# Mutations in a minibinder against a putative bacterial acetyltransferase

The target is a putative acetyltransferase from bacteria.

Target sequence: MIIRKYDRKDCKAITKLFYDTVHTINRKHYTRAQLNVWADGYPDLDLWTSRFLSSHTLVAFDDGVLVGFGNIDDQGCLDMLYVHKDHQHKHIATMLCDQLEKLTQCKITTYASITAKGFFEKRGYKLIKTNNVIRKGIALTNFLMEKE

Starting binder sequence: SWRRRELRRRLRILEIGLDLAQNPDRNNLAQRARFIFALNYNPLPPEEQRAASRLEDVLASRSGSRRQRRRVLRRIIRELRRVIRRVRRELRQ

The predicted pose of the binder on its target:
């Protein structure tokens, strides 16, 4: 398995992985209406590329197939961390997170989904606040978490 | 502390929003990306989120007259300035 820096060519594969993971893995804790607001399947690739280029974005490949991605900014915000639905048992989230956390000297914050909360707790993140965010009339729960 | 870091993050996003509202015709893809991603994935508190979401809607919309768009943007600018002042006051505490 290879973890490398994001390249512009990765964006389409990343947005597909994001959509697939949200609509399968996160289904355990979110309704279909919530998932559709979270990932509507029509990503603006220019906006996604710009966000990934303006932060520290890593991509994980296994046998030439994109299996995960994540990013962290210069302020210590771990913005996104997603692993392919068919590769959940390979510790890919752990390996990505280990490398992302090394890219900053700041305290690390993240807005974890209900699905991801336990993963971050096991990594030593502490719950700071529960958020209910309304997007397009749909409420989505996430958790502000912090690691020293 | 997490409090000060979160206040600074909120302030940065709101200030980006204010700049976008004041310069709606300028192509600021990086600022727009940071703004939109925060609204979707790293949310602001409810009042701030509502003001920012109204801006997102106006910037995405191409309907209505230029005069109406300007009028709505002026209202959004006033709201953004009000919440920015509140966050700045909290940072001083």
């Amino acid at each position: 398995m290879i973890i490398r820096k994001y390249d512009r060519k990765d964006c389409k594969a990343i947005t597909k992985l994001f959509y697939d993971t949200v609509h399968t893995i996160n289904r355990k804790h979110y309704t279909r209406a919530q998932l559709n607001v979270w990932a509507d399947g029509y990503p603006d690739l220019d906006l996604w590329t710009s966000r990934f280029l303006s932060s520290h974005t890593l991509v994980a490949f296994d046998d030439g197939v994109l299996v995960g991605f994540g990013n962290i900014d210069d302020q210590g915000c771990l913005d996104m961390l997603y692993v392919h639905k068919d590769h959940q048992h390979k510790h890919i989230a752990t390996m990505l997170c280990d490398q992302l956390e090394k890219l900053t000297q700041c305290k690390i914050t993240t807005y974890a989904s209900i699905t991801a909360k336990g993963f971050f707790e096991k990594r030593g993140y502490k719950l700071i606040k529960t958020n209910n965010v309304i997007r397009k009339g749909i409420a989505l729960t996430n958790f502000l978490m912090e690691k020293e | 502390s997490w409090r000060r870091r979160e206040l600074r993050r909120r302030l940065r996003i709101l200030e980006i929003g204010l700049d976008l509202a004041q310069n709606p015709d300028r192509n600021n893809l990086a600022q727009r990306a940071r703004f939109i991603f925060a609204l979707n994935y790293n949310p602001l508190p409810p009042e701030e989120q509502r003001a920012a979401s109204r801006l997102e809607d106006v910037l995405a919309s191409r309907s209505g007259s230029r005069r109406q768009r300007r009028r709505v943007l002026r209202r959004i600018i006033r709201e953004l300035r009000r919440v920015i002042r509140r966050v700045r006051r909290e940072l001083r505490q």

All structures and effects on binding described here are computed predictions rather than measurements.

## A30R/A33S

The first candidate carries A30R/A33S in the binder's second helix, and predicted binding is improved over the starting design. Binder Ala33 rests against Leu47, Ser50 and Arg51 on a target helix. Ser33 stays against Leu47 and adds hydrogen bonds to the backbone of Leu47 and Arg51. Binder Ala30 only grazes target Ser50, and Arg30 only grazes Ser50 and Ser54. The serine hydroxyl may explain the gain, but neither mutation is tested alone. Both are carried forward.

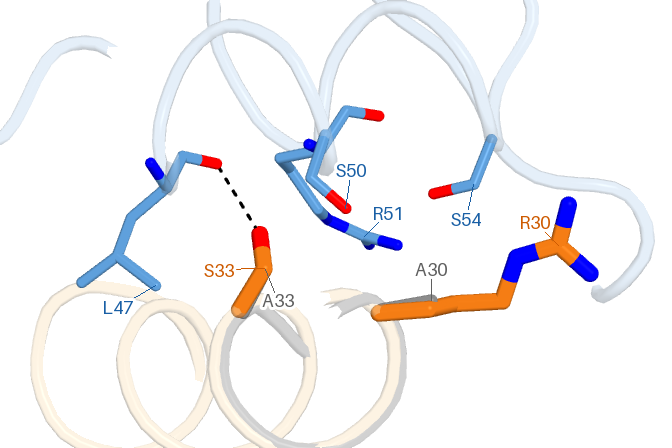
A30R/A33S beside target Leu47, Ser50, Arg51 and Ser54, with old side chains in gray, new ones in orange and target residues in blue. The close-ups each come from a single predicted structure, whose polar contacts are dashed; the text counts only contacts that most of the models share.

## S53N

With S53N, in the binder's third helix, predicted binding is essentially unchanged from the best design so far. Binder Ser53 brushes target Arg135, whereas the longer Asn53 hydrogen-bonds to the backbone of target Ile134. Binder Ile36 meanwhile loses its packing against target Leu47, which may offset the new bond. The mutation is not kept.

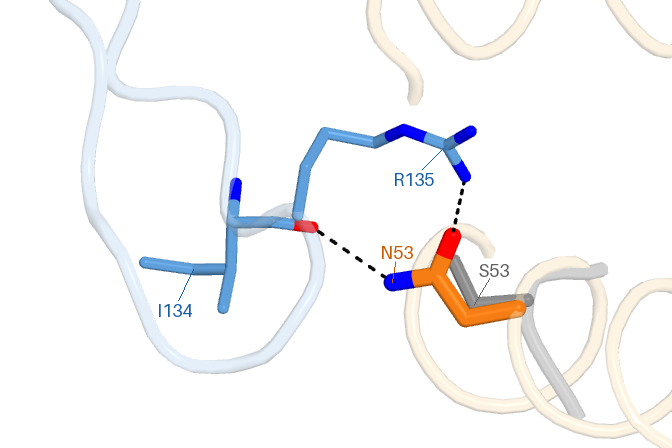
S53N with target Ile134 and Arg135.

## P43A

P43A, in the loop after the binder's second helix, is predicted to boost binding. Pro43 lies against target Tyr111, Val133 and Asn142, while Ala43 meets Asn131 instead. Binder Tyr41 gains a hydrogen bond to target Asp79, and binder Glu6 trades its hydrogen bond to target Tyr111 for a salt bridge with Lys129. Binder Arg9 stops packing against Tyr111, and a like-charge pairing disappears at target Arg51 as another appears at Lys107. Removing the rigid proline ring plausibly lets the binder settle differently. P43A is carried forward.

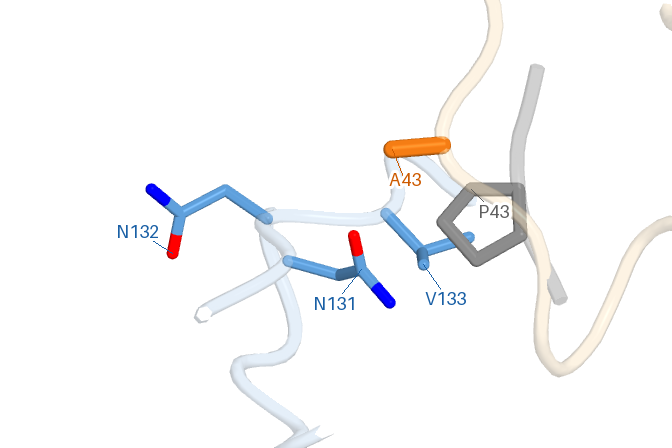
P43A near target Asn131, Asn132 and Val133, with the old binder laid onto the new pose.

## Q49Y

With Q49Y in the binder's third helix, computed binding goes down. Gln49 hydrogen-bonds to the backbone of target Ile134. Tyr49 leans on Ile134 and bonds to the backbone of target Lys136 instead. The flexible amide may suit this strand better than a bulky ring, though the contacts give no clear reason. Gln49 stays.

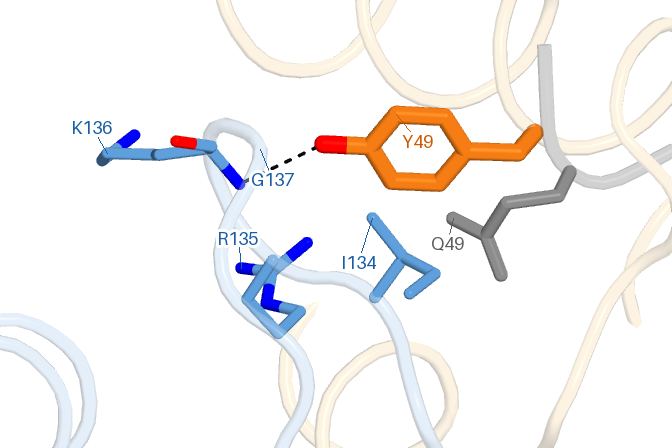
Q49Y alongside target Ile134, Arg135, Lys136 and Gly137.

## S33A/A43P

S33A/A43P restores two of the binder's starting residues and comes out far behind in the prediction. Position 33 loses its hydrogen bonds to the target helix, and Pro43 returns to target Tyr111, Val133 and Asn142. Binder Tyr41 lets go of target Asp79, and binder Glu6 loses its salt bridge to target Lys129. Since A30R is still present, it seems unable to sustain the earlier gains alone. Ser33 and Ala43 are retained.

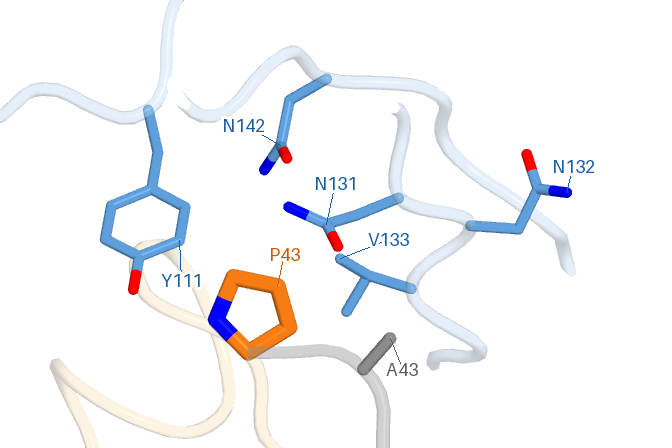
A43P among target Tyr111, Asn131, Asn132, Val133 and Asn142.

## L29F

L29F enlarges a side chain in the binder's second helix, and the modelled interface deteriorates. Leu29 fits against target Asp46, Leu47 and Ser50, but Phe29 misses Ser50. Binder Phe37 also loses target Leu47, and the salt bridge from binder Glu6 to target Lys129 disappears. A flat ring probably follows this helical surface less well than branched leucine, which is kept.

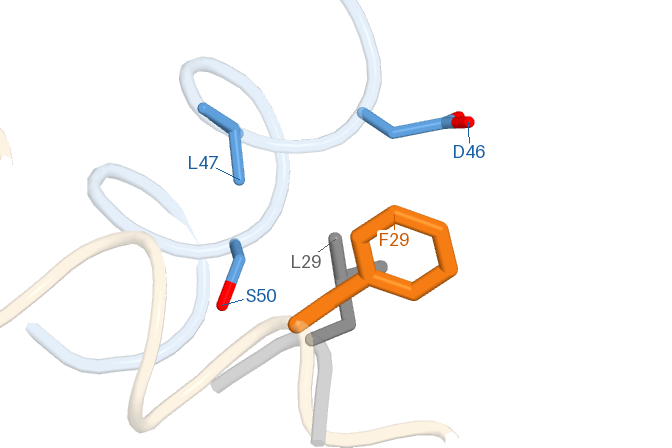
L29F against target Asp46, Leu47 and Ser50.

## R32Y/A43I

R32Y/A43I alters the binder's second helix and the following loop, and predicted binding is greatly reduced. Tyr32 lies against target Leu47, as Arg32 does. Ile43 contacts target Tyr111 in place of Asn131, and hydrogen bonds are lost from binder Asn42 to Tyr111 and from the binder's Tyr41 backbone to target Asn142. This suggests crowding in the loop, although the mutations cannot be separated. Neither is kept.

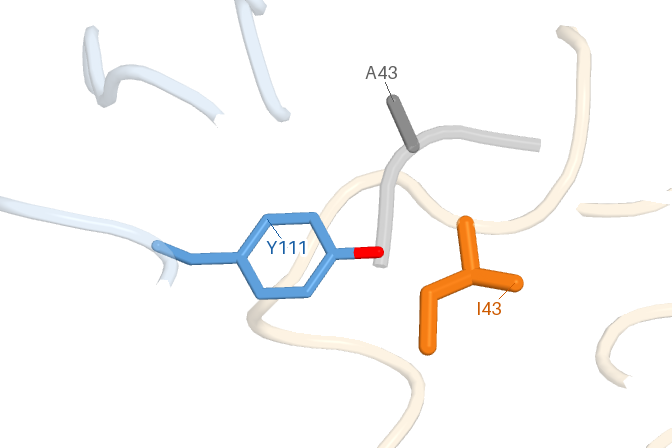
A43I beside target Tyr111, with the old binder laid onto the new pose.

## I36K

I36K, in the binder's second helix, comes out about level in the prediction. Ile36 makes only glancing contact with target Leu47 and Arg135. Lys36 packs against Leu47 but brings its positive charge near Arg135, and binder Phe37 loses its own contact with Leu47. These effects may cancel, and Ile36 stays.

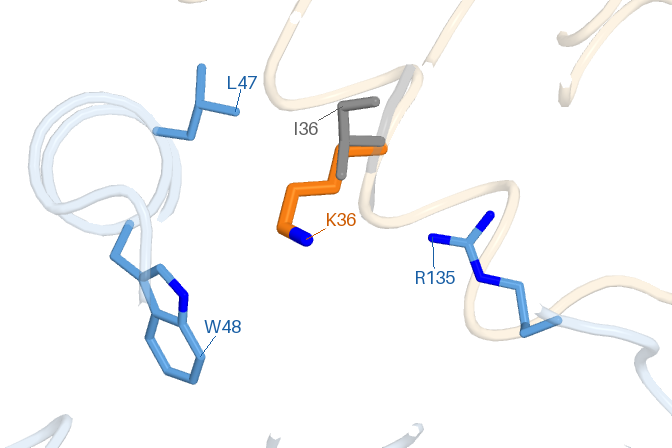
I36K with target Leu47, Trp48 and Arg135.

## R30K/R32M

R30K/R32M replaces two arginines in the binder's second helix, and computed binding goes down sharply. In the best design so far, Arg30 rests on target Ser54 and Arg32 on target Leu47. The candidate cannot be placed reliably on the target, so there are no new contacts to explain the loss or assign it to either mutation. Both arginines remain.

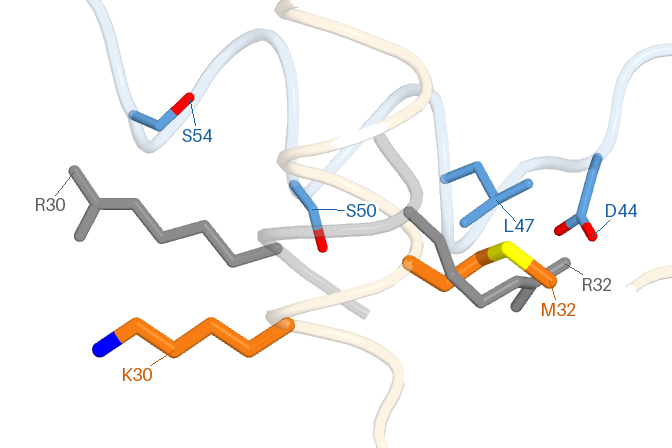
R30K/R32M near target Asp44, Leu47, Ser50 and Ser54.

## R5D/N40L

R5D/N40L, spanning the binder's first and second helices, is predicted to diminish binding greatly. Binder Arg5 forms a salt bridge with target Glu146, despite lying near the positive Lys107, and binder Asn40 hydrogen-bonds to target Arg135. The candidate's pose is uncertain. Aspartate could repel Glu146 and a leucine side chain cannot hydrogen-bond, so either mutation might be responsible. Both are dropped.

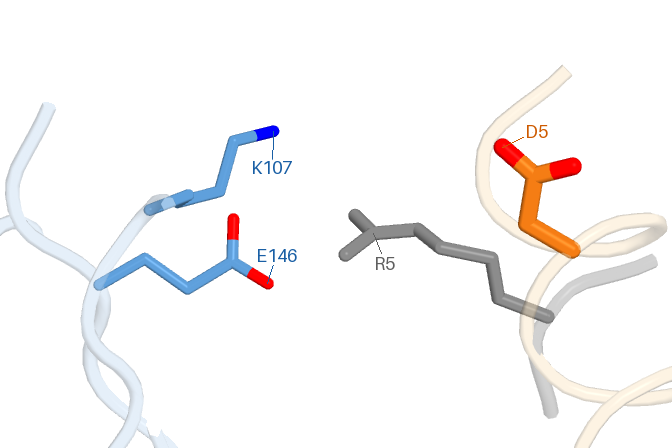
R5D near target Lys107 and Glu146, with the candidate laid onto the earlier design's pose.

## S33Q/A43I

S33Q/A43I enlarges two small binder residues, and the modelled interface deteriorates severely. Ser33 bonds to the backbone of the target helix and Ala43 touches target Asn131, but no dependable arrangement emerges for their replacements. Both sites may be short of room. Because A43I also appears in an earlier losing pair, the result says little about glutamine alone. The candidate is set aside.

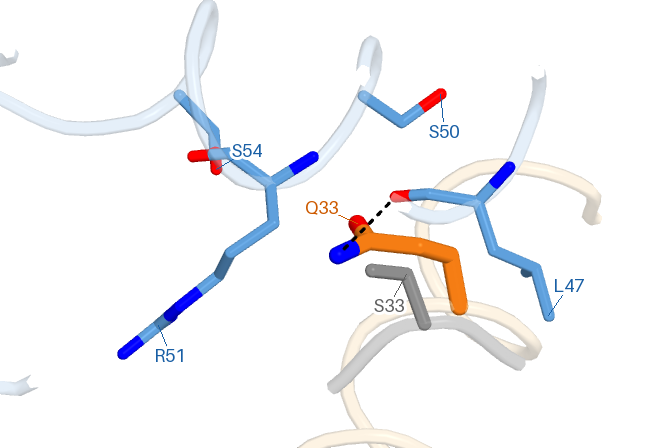
S33Q with target Leu47, Ser50, Arg51 and Ser54.

## S33D

With S33D alone in the binder's second helix, predicted binding is greatly reduced. Ser33 sits close against the backbone of target Leu47 and Arg51, while the contacts of Asp33 are too uncertain to read. Aspartate is larger, costly to bury and normally unable to donate a side-chain hydrogen bond, any of which could matter here. Ser33 is kept.

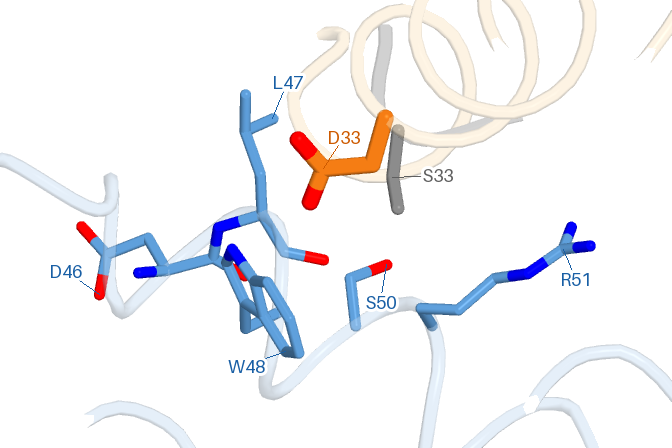
S33D near target Asp46, Leu47, Trp48, Ser50 and Arg51, with the candidate laid onto the earlier design's pose.

## F37H

F37H, in the binder's second helix, comes out behind in the prediction. Phe37 nestles among target Leu47, Trp48, Arg51 and Met80. His37 instead touches and hydrogen-bonds to target Asp79, which loses its bond to binder Tyr41. Binder Leu29 and Ser33 also lose packing against target Ser50 and Leu47, respectively. The largely hydrophobic patch appears to prefer the nonpolar ring, and Phe37 stays.

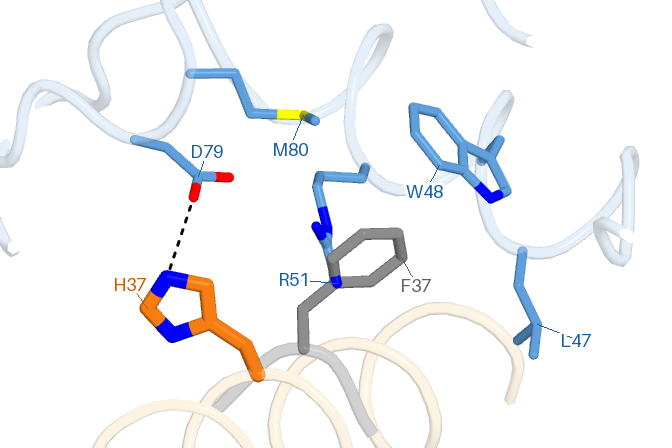
F37H among target Leu47, Trp48, Arg51, Asp79 and Met80.

## L39W

L39W puts a large ring on the binder's second helix, and computed binding goes down steeply. Leu39 only skims target Val133 and Arg135. Trp39 packs against Arg135, and binder Gln49 gains packing with target Ile134, but binder Tyr41 loses both its hydrogen bond and its packing with target Asp79. The added bulk may pull the binder away from a more valuable contact. The mutation is discarded.

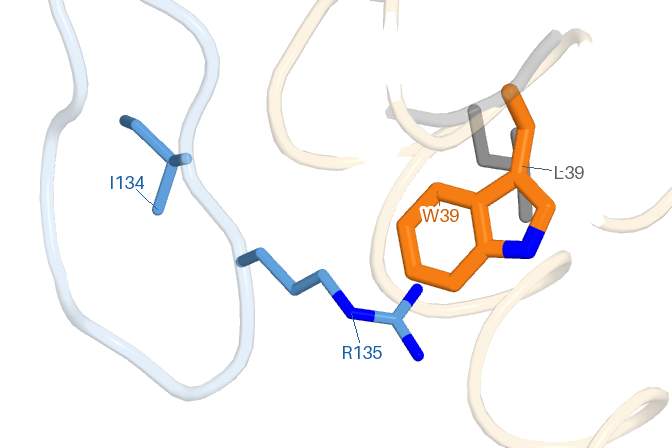
L39W beside target Ile134 and Arg135.

## A43R

A43R, in the binder's loop, is predicted to diminish binding by a large margin. Arg43 lies on target Tyr111 rather than Asn131, and the binder's pose shifts. Binder Gln49 gains contact with target Val133, but binder Phe37 loses target Met80 and binder Asn42 loses its hydrogen bond to Tyr111. Together with the proline and isoleucine candidates, this suggests that position 43 needs a small side chain. Ala43 remains.

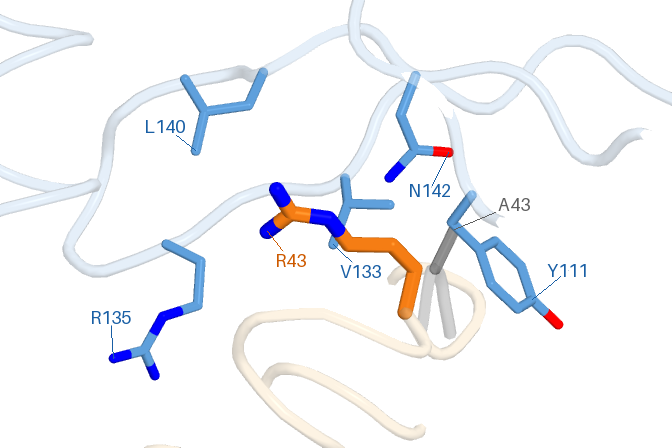
A43R near target Tyr111, Val133, Arg135, Leu140 and Asn142, with the old binder laid onto the new pose.

## Y41K

With Y41K at the end of the binder's second helix, the modelled interface improves. Tyr41 hydrogen-bonds to target Asp79 and lies against Asp79 and Tyr111. Lys41 forms a salt bridge with Asp79 and a hydrogen bond to its backbone, while preserving the Tyr111 packing and the binder's backbone bond to target Asn142. Lysine probably suits the site because its hydrocarbon stem can pack while its charged tip reaches the acid. Y41K is carried forward.

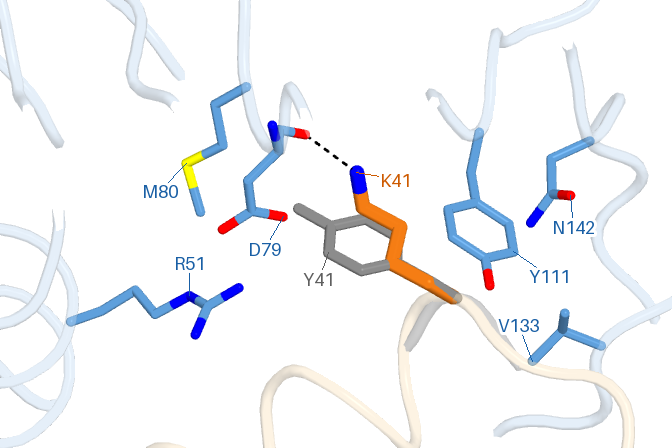
Y41K among target Arg51, Asp79, Met80, Tyr111, Val133 and Asn142.

## S53N with P43A/Y41K in place

S53N returns in the third helix of a binder that now includes P43A/Y41K, and predicted binding is greatly reduced. Ser53 has no consistent target contact in the best design so far, and the candidate has no trustworthy pose, so contacts do not explain the drop. A mutation that is neutral in one background can evidently be costly in another. Ser53 stays.

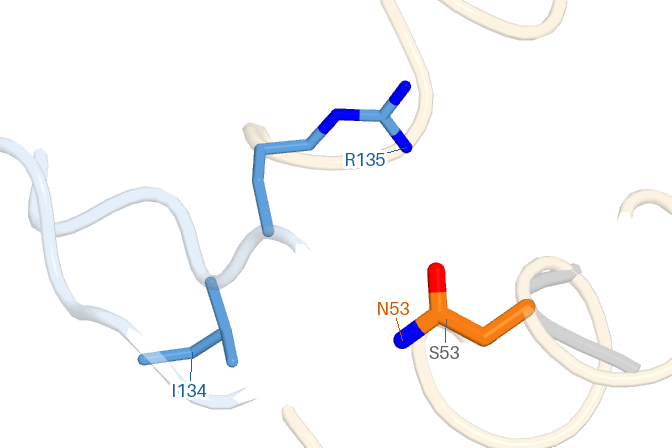
S53N near target Ile134 and Arg135, with the candidate laid onto the earlier design's pose.

## R32D/K41E

R32D/K41E reverses two charges in the binder's second helix and comes out far behind in the prediction. Binder Arg32 rests on target Leu47 and binder Lys41 pairs with target Asp79, but their replacements cannot be located with confidence. Repulsion between Glu41 and Asp79 is a reasonable guess, though the short, acidic Asp32 may also contribute. Neither mutation is kept.

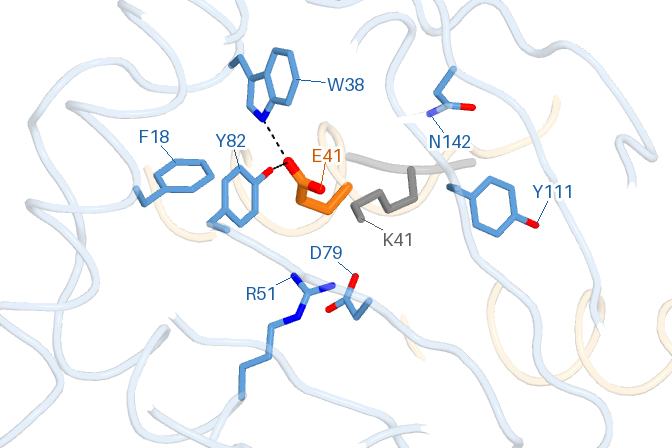
K41E with target Phe18, Trp38, Arg51, Asp79, Tyr82, Tyr111 and Asn142.

## A30R/A33S/Y41K/P43A

The best design overall carries A30R/A33S/Y41K/P43A. Its predicted binding is greatly improved over the starting design, and its interface is modelled with confidence.

Final binder sequence: SWRRRELRRRLRILEIGLDLAQNPDRNNLRQRSRFIFALNKNALPPEEQRAASRLEDVLASRSGSRRQRRRVLRRIIRELRRVIRRVRRELRQ

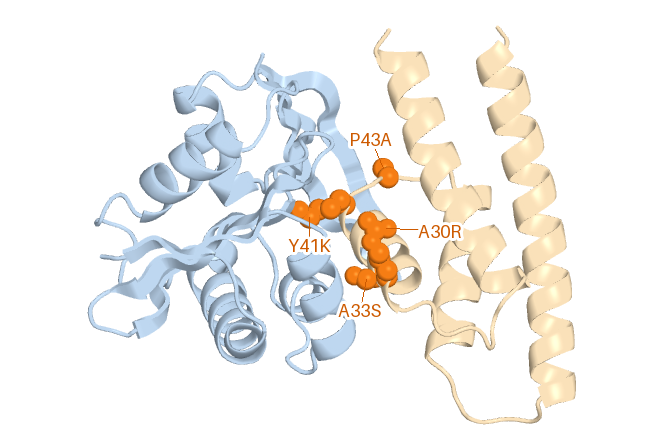
The whole final complex, with the target in pale blue, the binder in pale orange and the side chains that differ from the start as orange spheres.

## What the target wants from a binder

The predictions favor a second binder helix that fits closely against the target helix around Leu47. Along it they prefer leucine to phenylalanine at position 29, a small hydrogen-bonding serine at 33, and a nonpolar phenylalanine at 37 for the patch formed by target Leu47, Trp48, Arg51 and Met80. Facing the target's strands, they favor a long, positive lysine at binder position 41 to pair with target Asp79, and a small alanine at 43.

Other contacts surround this core in the final model, although none is tested by a single mutation. Binder Trp2 lies against target Ile128 and Lys129, and binder Arg32 against target Leu47. Binder Arg5 pairs with target Glu146, binder Arg9 and Asn42 hydrogen-bond to target Tyr111, and binder Asn40 and Glu56 engage target Arg135.

The predictions disfavor aspartate at binder position 33, histidine at 37, proline or bulky residues at 43, and the aromatic replacements tried at 29, 39 and 49. Asparagine at 53 is neutral at best. Every pair of mutations that replaces binder Arg32 or Arg5 fares poorly, including the one that puts an acid at 41, so those positive residues are safer retained. An added contact is generally not favored when it comes at the expense of those made by binder positions 37 and 41.